Target, a DUF2511 domain-containing protein from Enterobacterales: MKRLFLLFPLFSLSFQSIAAPIETVSKLQFGDKWAFTREEVMLDCRANQALFVINPSTLVQYPLNDIATEMMRIGKVNAKSLDIILLNDSKNPAQKMSIEPFQQAALALCDKK

Starting design, a 94-residue minibinder: DYIYSDEEVKKLIKEYVNKSQNSDDEEEAKKLRNELFEKIKNNKRVLSLLSKEEKGEYPFKKIVSDLFKGASEEEILLAKIIVKSLKKYVEENQ

Folding the sequences together gives this model.
Amino acid sequence: MKRLFLLFPLFSLSFQSIAAPIETVSKLQFGDKWAFTREEVMLDCRANQALFVINPSTLVQYPLNDIATEMMRIGKVNAKSLDIILLNDSKNPAQKMSIEPFQQAALALCDKK
Amino acid sequence: DYIYSDEEVKKLIKEYVNKSQNSDDEEEAKKLRNELFEKIKNNKRVLSLLSKEEKGEYPFKKIVSDLFKGASEEEILLAKIIVKSLKKYVEENQ
């Protein structure tokens, strides 16, 4: 369980059809942890904590977690595979960059008022 | 200065999602978003909710969800972007 969100066990209610705000993030903010082929993306947290990365120019959506990936698979969203916009990890080039920092940032959006 | 009802704003959002789904062109997508923005920027309902949100009387999260109940994921996304742009516009023109 995440340290900050152990304080809100009853607040699973924050997912009750409220449209969380989107947030733009950049390579400058994340430095060497930046994972995307673009220098800016938008993050979005939807119902049931479905997480998305969005190209701010085209609005193409990319699932950022398993819930969102399932939404894409069953046709609930018009999205593309996240791997299309992920950089390879320079320290381990057989793998893509970690997306965990962006999952955490996107998830926090569902807790904003 | 035509004032769109909540149902008319929902129809506009749906229309513009459909239009942009038929376009891969970044310039066309940007043009469509700008056209939609221009149509709703003077909507008194949206402006009233943004005023209440600024005063802490209405959460930002609810502006989109209350206006677009039952809308698709793409319609909600577009609505979030337009409402955020309108909030920025109002702040800059105060």
């Amino acid at each position: 369980m995440k340290r900050l969100f152990l304080l809100f066990p009853l607040f699973s209610l924050s997912f009750q059809s409220i449209a969380a705000p989107i947030e733009t993030v950049s390579k400058l903010q994340f430095g060497d942890k930046w994972a995307f082929t673009r220098e800016e993306v938008m993050l979005d947290c939807r119902a049931n904590q479905a997480l998305f990365v969005i190209n701010p120019s085209t609005l193409v959506q990319y699932p950022l977690n398993d819930i969102a990936t399932e939404m894409m698979r069953i046709g609930k969203v018009n999205a593309k595979s996240l791997d299309i916009i992920l950089l390879n990890d320079s320290k381990n080039p057989a793998q893509k960059m970690s997306i965990e920092p962006f999952q955490q940032a996107a998830l926090a959006l569902c807790d904003k008022k | 200065d035509y004032i769109y009802s909540d149902e008319e704003v929902k129809k506009l959002i749906k229309e513009y999602v459909n239009k942009s789904q038929n376009s891969d062109d970044e310039e066309e997508a940007k043009k469509l978003r700008n056209e939609l923005f221009e149509k709703i920027k003077n909507n008194k309902r949206v402006l009233s909710l943004l005023s209440k949100e600024e005063k802490g009387e209405y959460p930002f999260k609810k502006i989109v969800s209350d206006l677009f109940k039952g809308a698709s994921e793409e319609e909600i996304l577009l609505a979030k972007i337009i409402v955020k742009s309108l909030k920025k516009y109002v702040e800059e023109n105060q």

The site spans several target strands and their neighboring loops. Target Ile22, Met42, Ile54 and Leu59 form a hydrophobic patch, accompanied by polar Asp44, Arg46 and Gln61. The starting binder lays helix 5 across this surface, while helix 2 meets the target's Ser57–Thr58 loop and helix 4 meets its Ala19–Pro21 segment. Every structure described here is computed, as is every gain, loss or lack of change; none is measured. Each variant is built on and compared with the working design, the best one up to that point.

Glu74Tyr, in helix 5, comes out far behind the starting design in the prediction. The binder's glutamate hydrogen-bonds to target Gln61 and the backbone of target Asn78, whereas the variant cannot be placed reliably. A bulky aromatic ring probably cannot reproduce the carboxylate's hydrogen-bonding geometry.

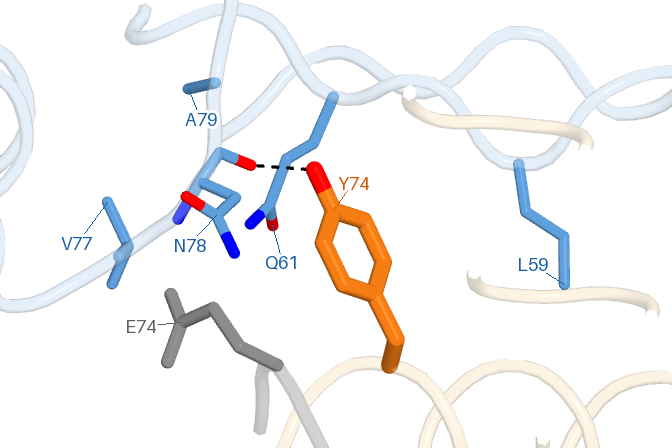
Glu74Tyr is shown with the old side chain in gray, the new one in orange, and target residues including Gln61, Val77 and Asn78 in blue. These views use one predicted model apiece and draw its polar contacts as dashes; the discussion ignores those that don't recur across predictions.

Leu78Phe, also in helix 5, scores below the working design. The leucine only grazes target Leu59, and the phenylalanine packs against it. This added contact does not explain the loss, but shows that more hydrophobic contact need not improve a design.

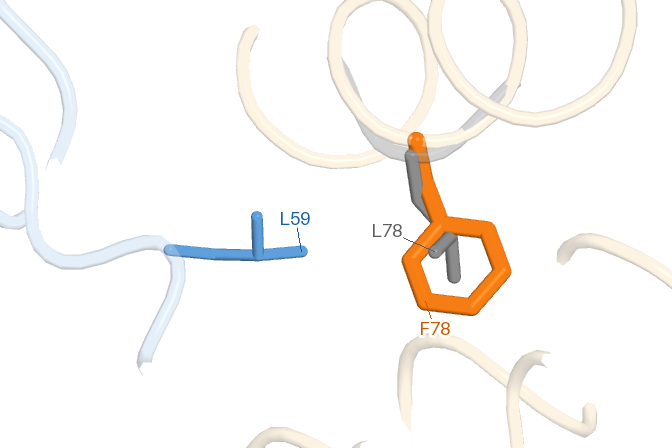
Leu78Phe is shown beside target Leu59.

In helix 2, Glu26Tyr comes out behind. The glutamate rests against target Ser57 and Thr58, while the tyrosine keeps only Thr58. Binder Arg33 also loses its hydrogen bond to the Ser57 backbone, and binder Leu77 leaves target Gln61. New packing between binder Pro59 and target Lys113 apparently does not compensate.

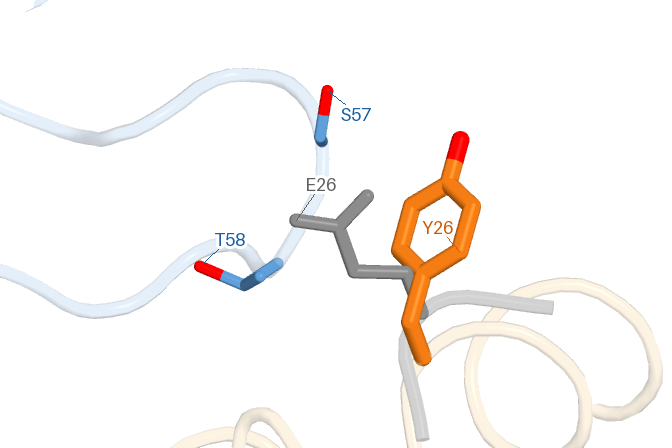
Glu26Tyr is shown with target Ser57 and Thr58.

Glu74Thr scores far below the working design, and no dependable binding mode emerges. Threonine can form hydrogen bonds, but is probably too short to reach target Gln61 and Asn78. Taken with the tyrosine result, this suggests that a hydroxyl is no substitute for glutamate's reach and charge.

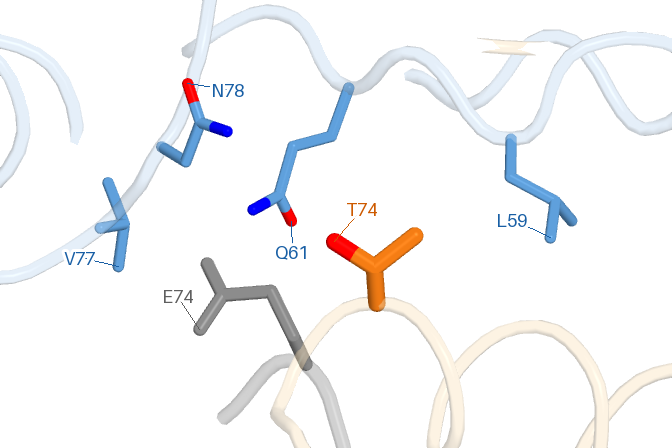
Glu74Thr appears with target Leu59, Gln61, Val77 and Asn78.

The prediction puts Glu26Leu far behind. With the glutamate against target Ser57 and Thr58 replaced, the binder's placement becomes uncertain. A purely hydrocarbon side chain is plausibly a poor partner for this hydroxyl-rich loop.

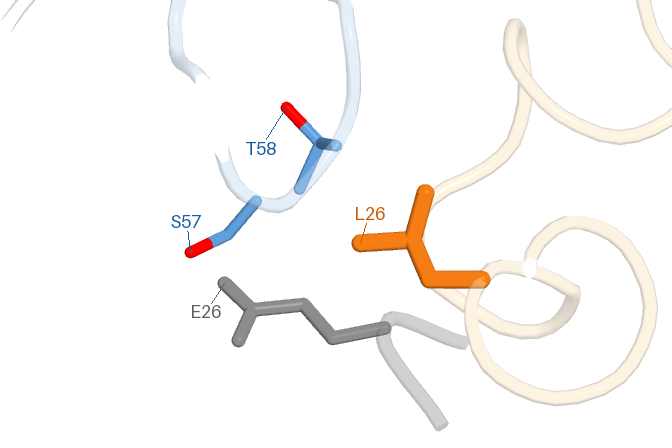
Glu26Leu is overlaid on the earlier design's pose, beside target Ser57 and Thr58.

Glu26Asp scores far below the working design and likewise yields no reliable complex. Aspartate keeps the negative charge but is one methylene shorter. Charge alone therefore seems insufficient beside target Ser57 and Thr58, and length probably matters too.

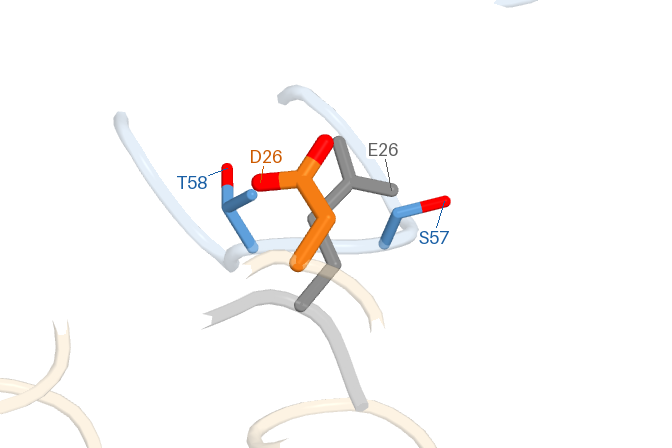
Glu26Asp is drawn next to target Ser57 and Thr58.

Ser85Arg, in helix 5, comes out ahead in the prediction. Neither the serine nor the arginine makes a persistent target contact at this stage, so the contacts leave the gain unexplained. The mutation enters the working design.

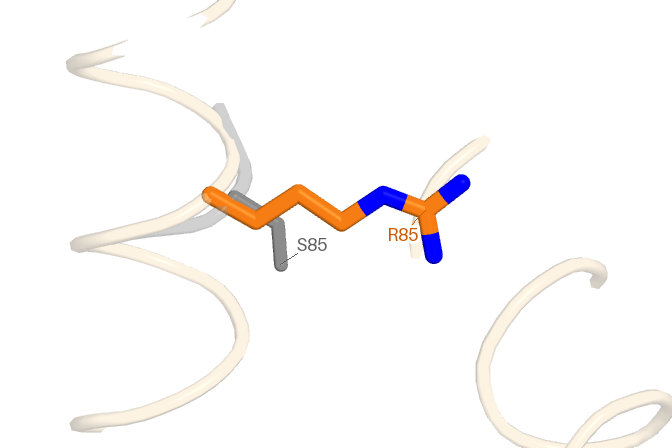
Ser85Arg is shown with no target residue near enough to draw.

Ile81Asn, in helix 5, scores far below the new working design. The isoleucine sits against target Ile22, Met42 and Leu59, and the variant has no well-defined position on the target. Burying a polar amide in this patch would likely cost both hydration and hydrophobic packing.

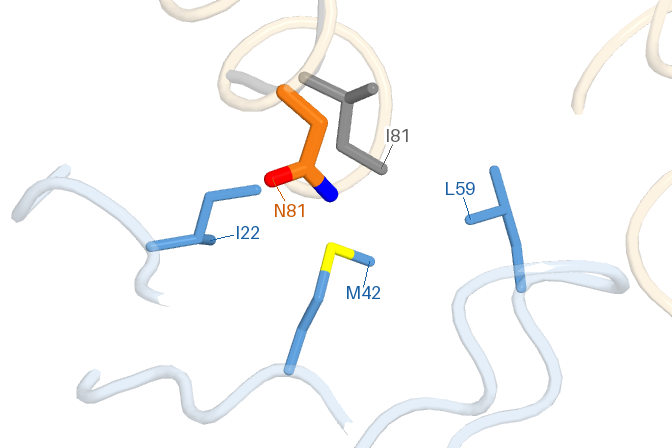
Ile81Asn is overlaid on the earlier design's pose, with target Ile22, Met42 and Leu59.

With Glu73Asp, in the same helix, the design comes out behind. Both acids form a salt bridge with target Arg46 and touch target Val77. The aspartate also packs against Arg46 but loses target Met71, and binder Leu77 loses target Gln61. The shorter side chain may preserve the ion pair at the expense of surrounding packing.

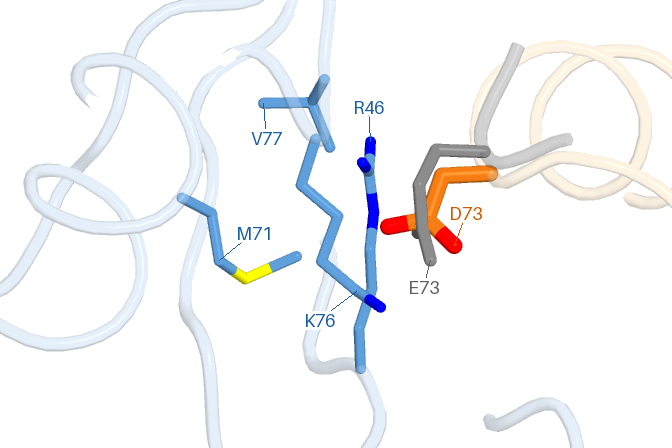
Glu73Asp is shown among target Arg46, Met71, Lys76 and Val77.

Glu26His scores below the working design, in which the glutamate now forms a salt bridge with target Arg38 besides touching Ser57 and Thr58. Histidine retains only Thr58, and the binder shifts. Binder Arg33 loses a hydrogen bond to the target Pro56 backbone, and binder Lys61 loses target Lys112 and Lys113. All four replacements at position 26 fall short, consistent with a need for both glutamate's length and its charge.

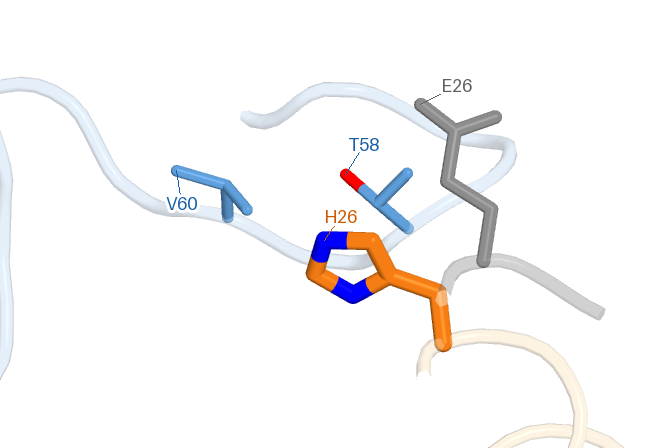
Glu26His is shown with target Thr58 and Val60, the old binder superposed on the new pose.

Arg33Leu, in helix 2, comes out behind in the prediction. The arginine hydrogen-bonds to the backbone of target Pro56 and Ser57 and lies against target Leu59. Leucine makes no lasting target contact, presumably because it is shorter and has no side-chain donor. Binder Leu77 again loses target Gln61.

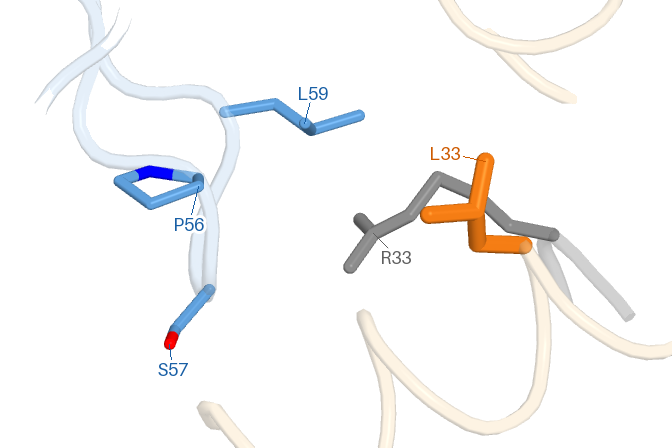
Arg33Leu appears with target Pro56, Ser57 and Leu59.

Lys80Gln, in binder helix 5, scores above the working design and is carried forward with Ser85Arg. The lysine forms a salt bridge with target Asp44, hydrogen-bonds to the target Ala20 backbone, and packs against target Ala19, Ile22 and Asp44. The glutamine only brushes Ala19, Ala20 and Ile22, but the binder repositions and brings helix 1 into play. Binder Tyr16 now packs against target Leu59, while binder Ser20 and Gln21 hydrogen-bond to the backbones of target Thr58 and Leu59, respectively. In exchange, binder Glu26 leaves Thr58, and binder Arg33 loses both bonds to the target backbone. The gain probably comes from this rearrangement more than from the glutamine's own contacts.

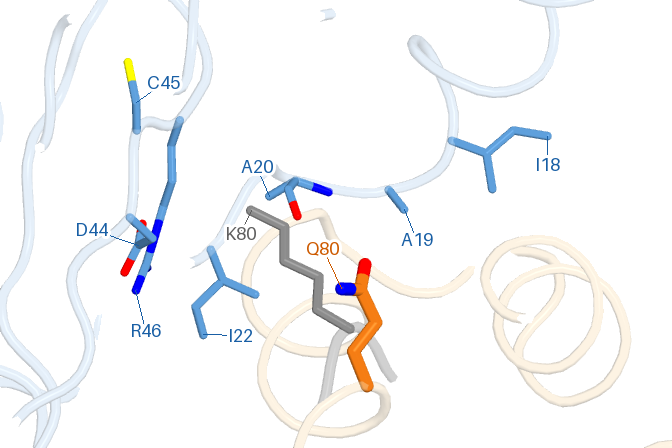
Lys80Gln is shown with target residues including Ala19, Ala20, Ile22 and Asp44.

In binder helix 4, Lys61Gln comes out far behind the updated working design. The lysine rests on target Ala19, whereas the glutamine meets target Ser17 and Pro21. Binder Gln80 gains packing against target Ile22, but binder Asp24 and Glu26 lose packing against target Val60 and Ser57, respectively, and binder Glu73 loses its hydrogen bond to the target Ala47 backbone. Such scattered losses suggest that the lysine helps seat the whole binder.

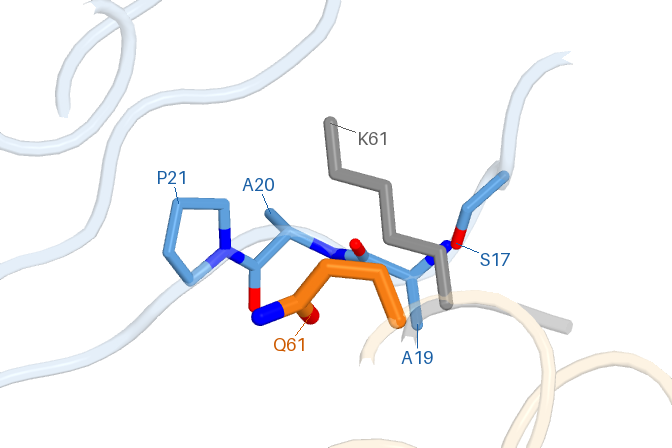
Lys61Gln is shown with target Ser17, Ala19, Ala20 and Pro21, the old binder superposed on the new pose.

Asp24Ser, in the loop between helices 1 and 2, scores far below the working design. The aspartate touches target Val60 and forms a salt bridge with target Lys80. Neutral serine cannot supply that ion pair, which may be why the variant has no convincing docked arrangement.

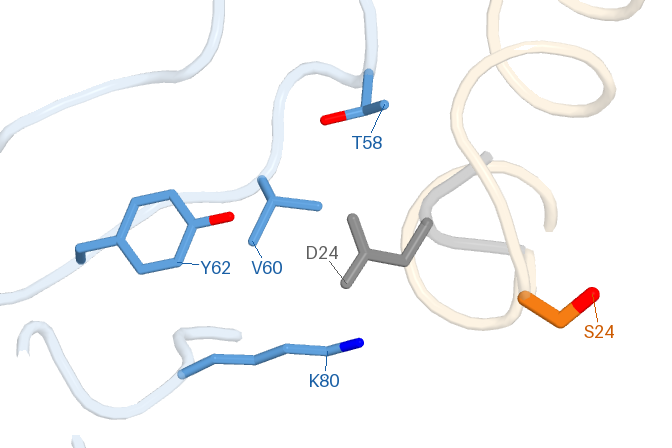
Asp24Ser is overlaid on the earlier design's pose, with target Thr58, Val60, Tyr62 and Lys80.

Ser20Pro, in helix 1, comes out far behind in the prediction. The serine hydrogen-bonds to the target Thr58 backbone, and the variant cannot be positioned with confidence. Proline has neither a hydroxyl nor a backbone NH, so it probably removes that bond and distorts the helix.

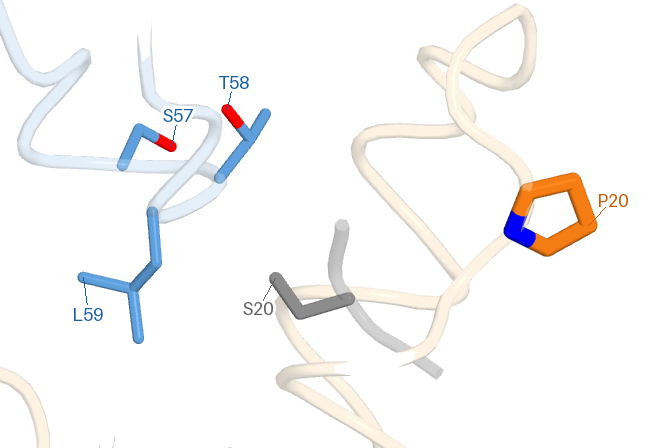
Ser20Pro is overlaid on the earlier design's pose, beside target Ser57, Thr58 and Leu59.

Leu77Ile, in helix 5, scores about level with the working design and is not adopted. Both isomers pack against target Ile22 and Asp44, with isoleucine exchanging target Ala20 for Arg46. The position appears to tolerate this modest change of hydrophobic shape.

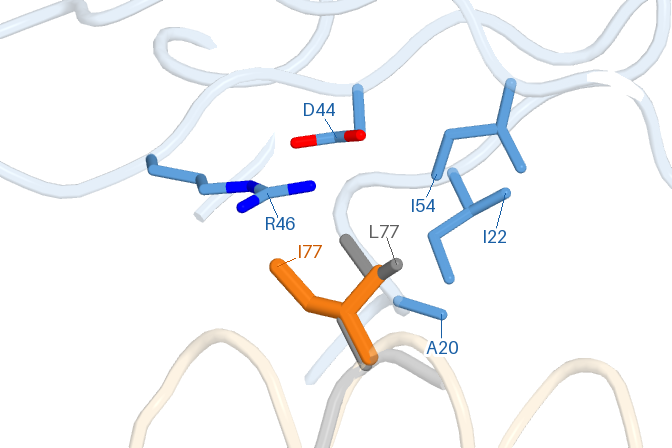
Leu77Ile is shown among target Ala20, Ile22, Asp44, Arg46 and Ile54.

The best design overall is Lys80Gln+Ser85Arg, which comes out far ahead of the starting design and has a confidently predicted interface. Its sequence is: DYIYSDEEVKKLIKEYVNKSQNSDDEEEAKKLRNELFEKIKNNKRVLSLLSKEEKGEYPFKKIVSDLFKGASEEEILLAQIIVKRLKKYVEENQ

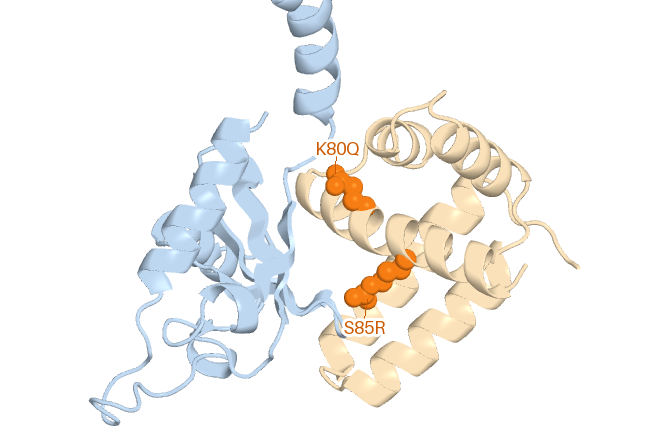
The final complex is shown with the target in pale blue, the binder in pale orange, and the Lys80Gln+Ser85Arg side chains as orange spheres.

Against this target, the predictions favor a hydrophobic center flanked by precisely placed polar groups. Binder Ile81 covers target Ile22, Met42, Ile54 and Leu59, supported by leucine or isoleucine at binder position 77. Four binder acids serve the polar surroundings: Glu74 hydrogen-bonds to target Gln61 and Asn78, Glu26 pairs with target Arg38, Asp24 pairs with target Lys80, and Glu73 meets target Arg46 and Ala47. The target backbone from Pro56 to Leu59 offers further hydrogen bonds, taken up by binder Ser20, Gln21 and Arg85, the last reaching Pro56 in the final pose. Lysine is preferred to glutamine at binder position 61, and the reverse holds at position 80 despite the lost salt bridge. Arginine is preferred to leucine at binder position 33, though this is tested only in the earlier pose.

The predictions disfavor shortening the interface glutamates, neutralizing binder positions 24, 26 or 74, and introducing a polar amide at 81, phenylalanine at 78 or proline at 20.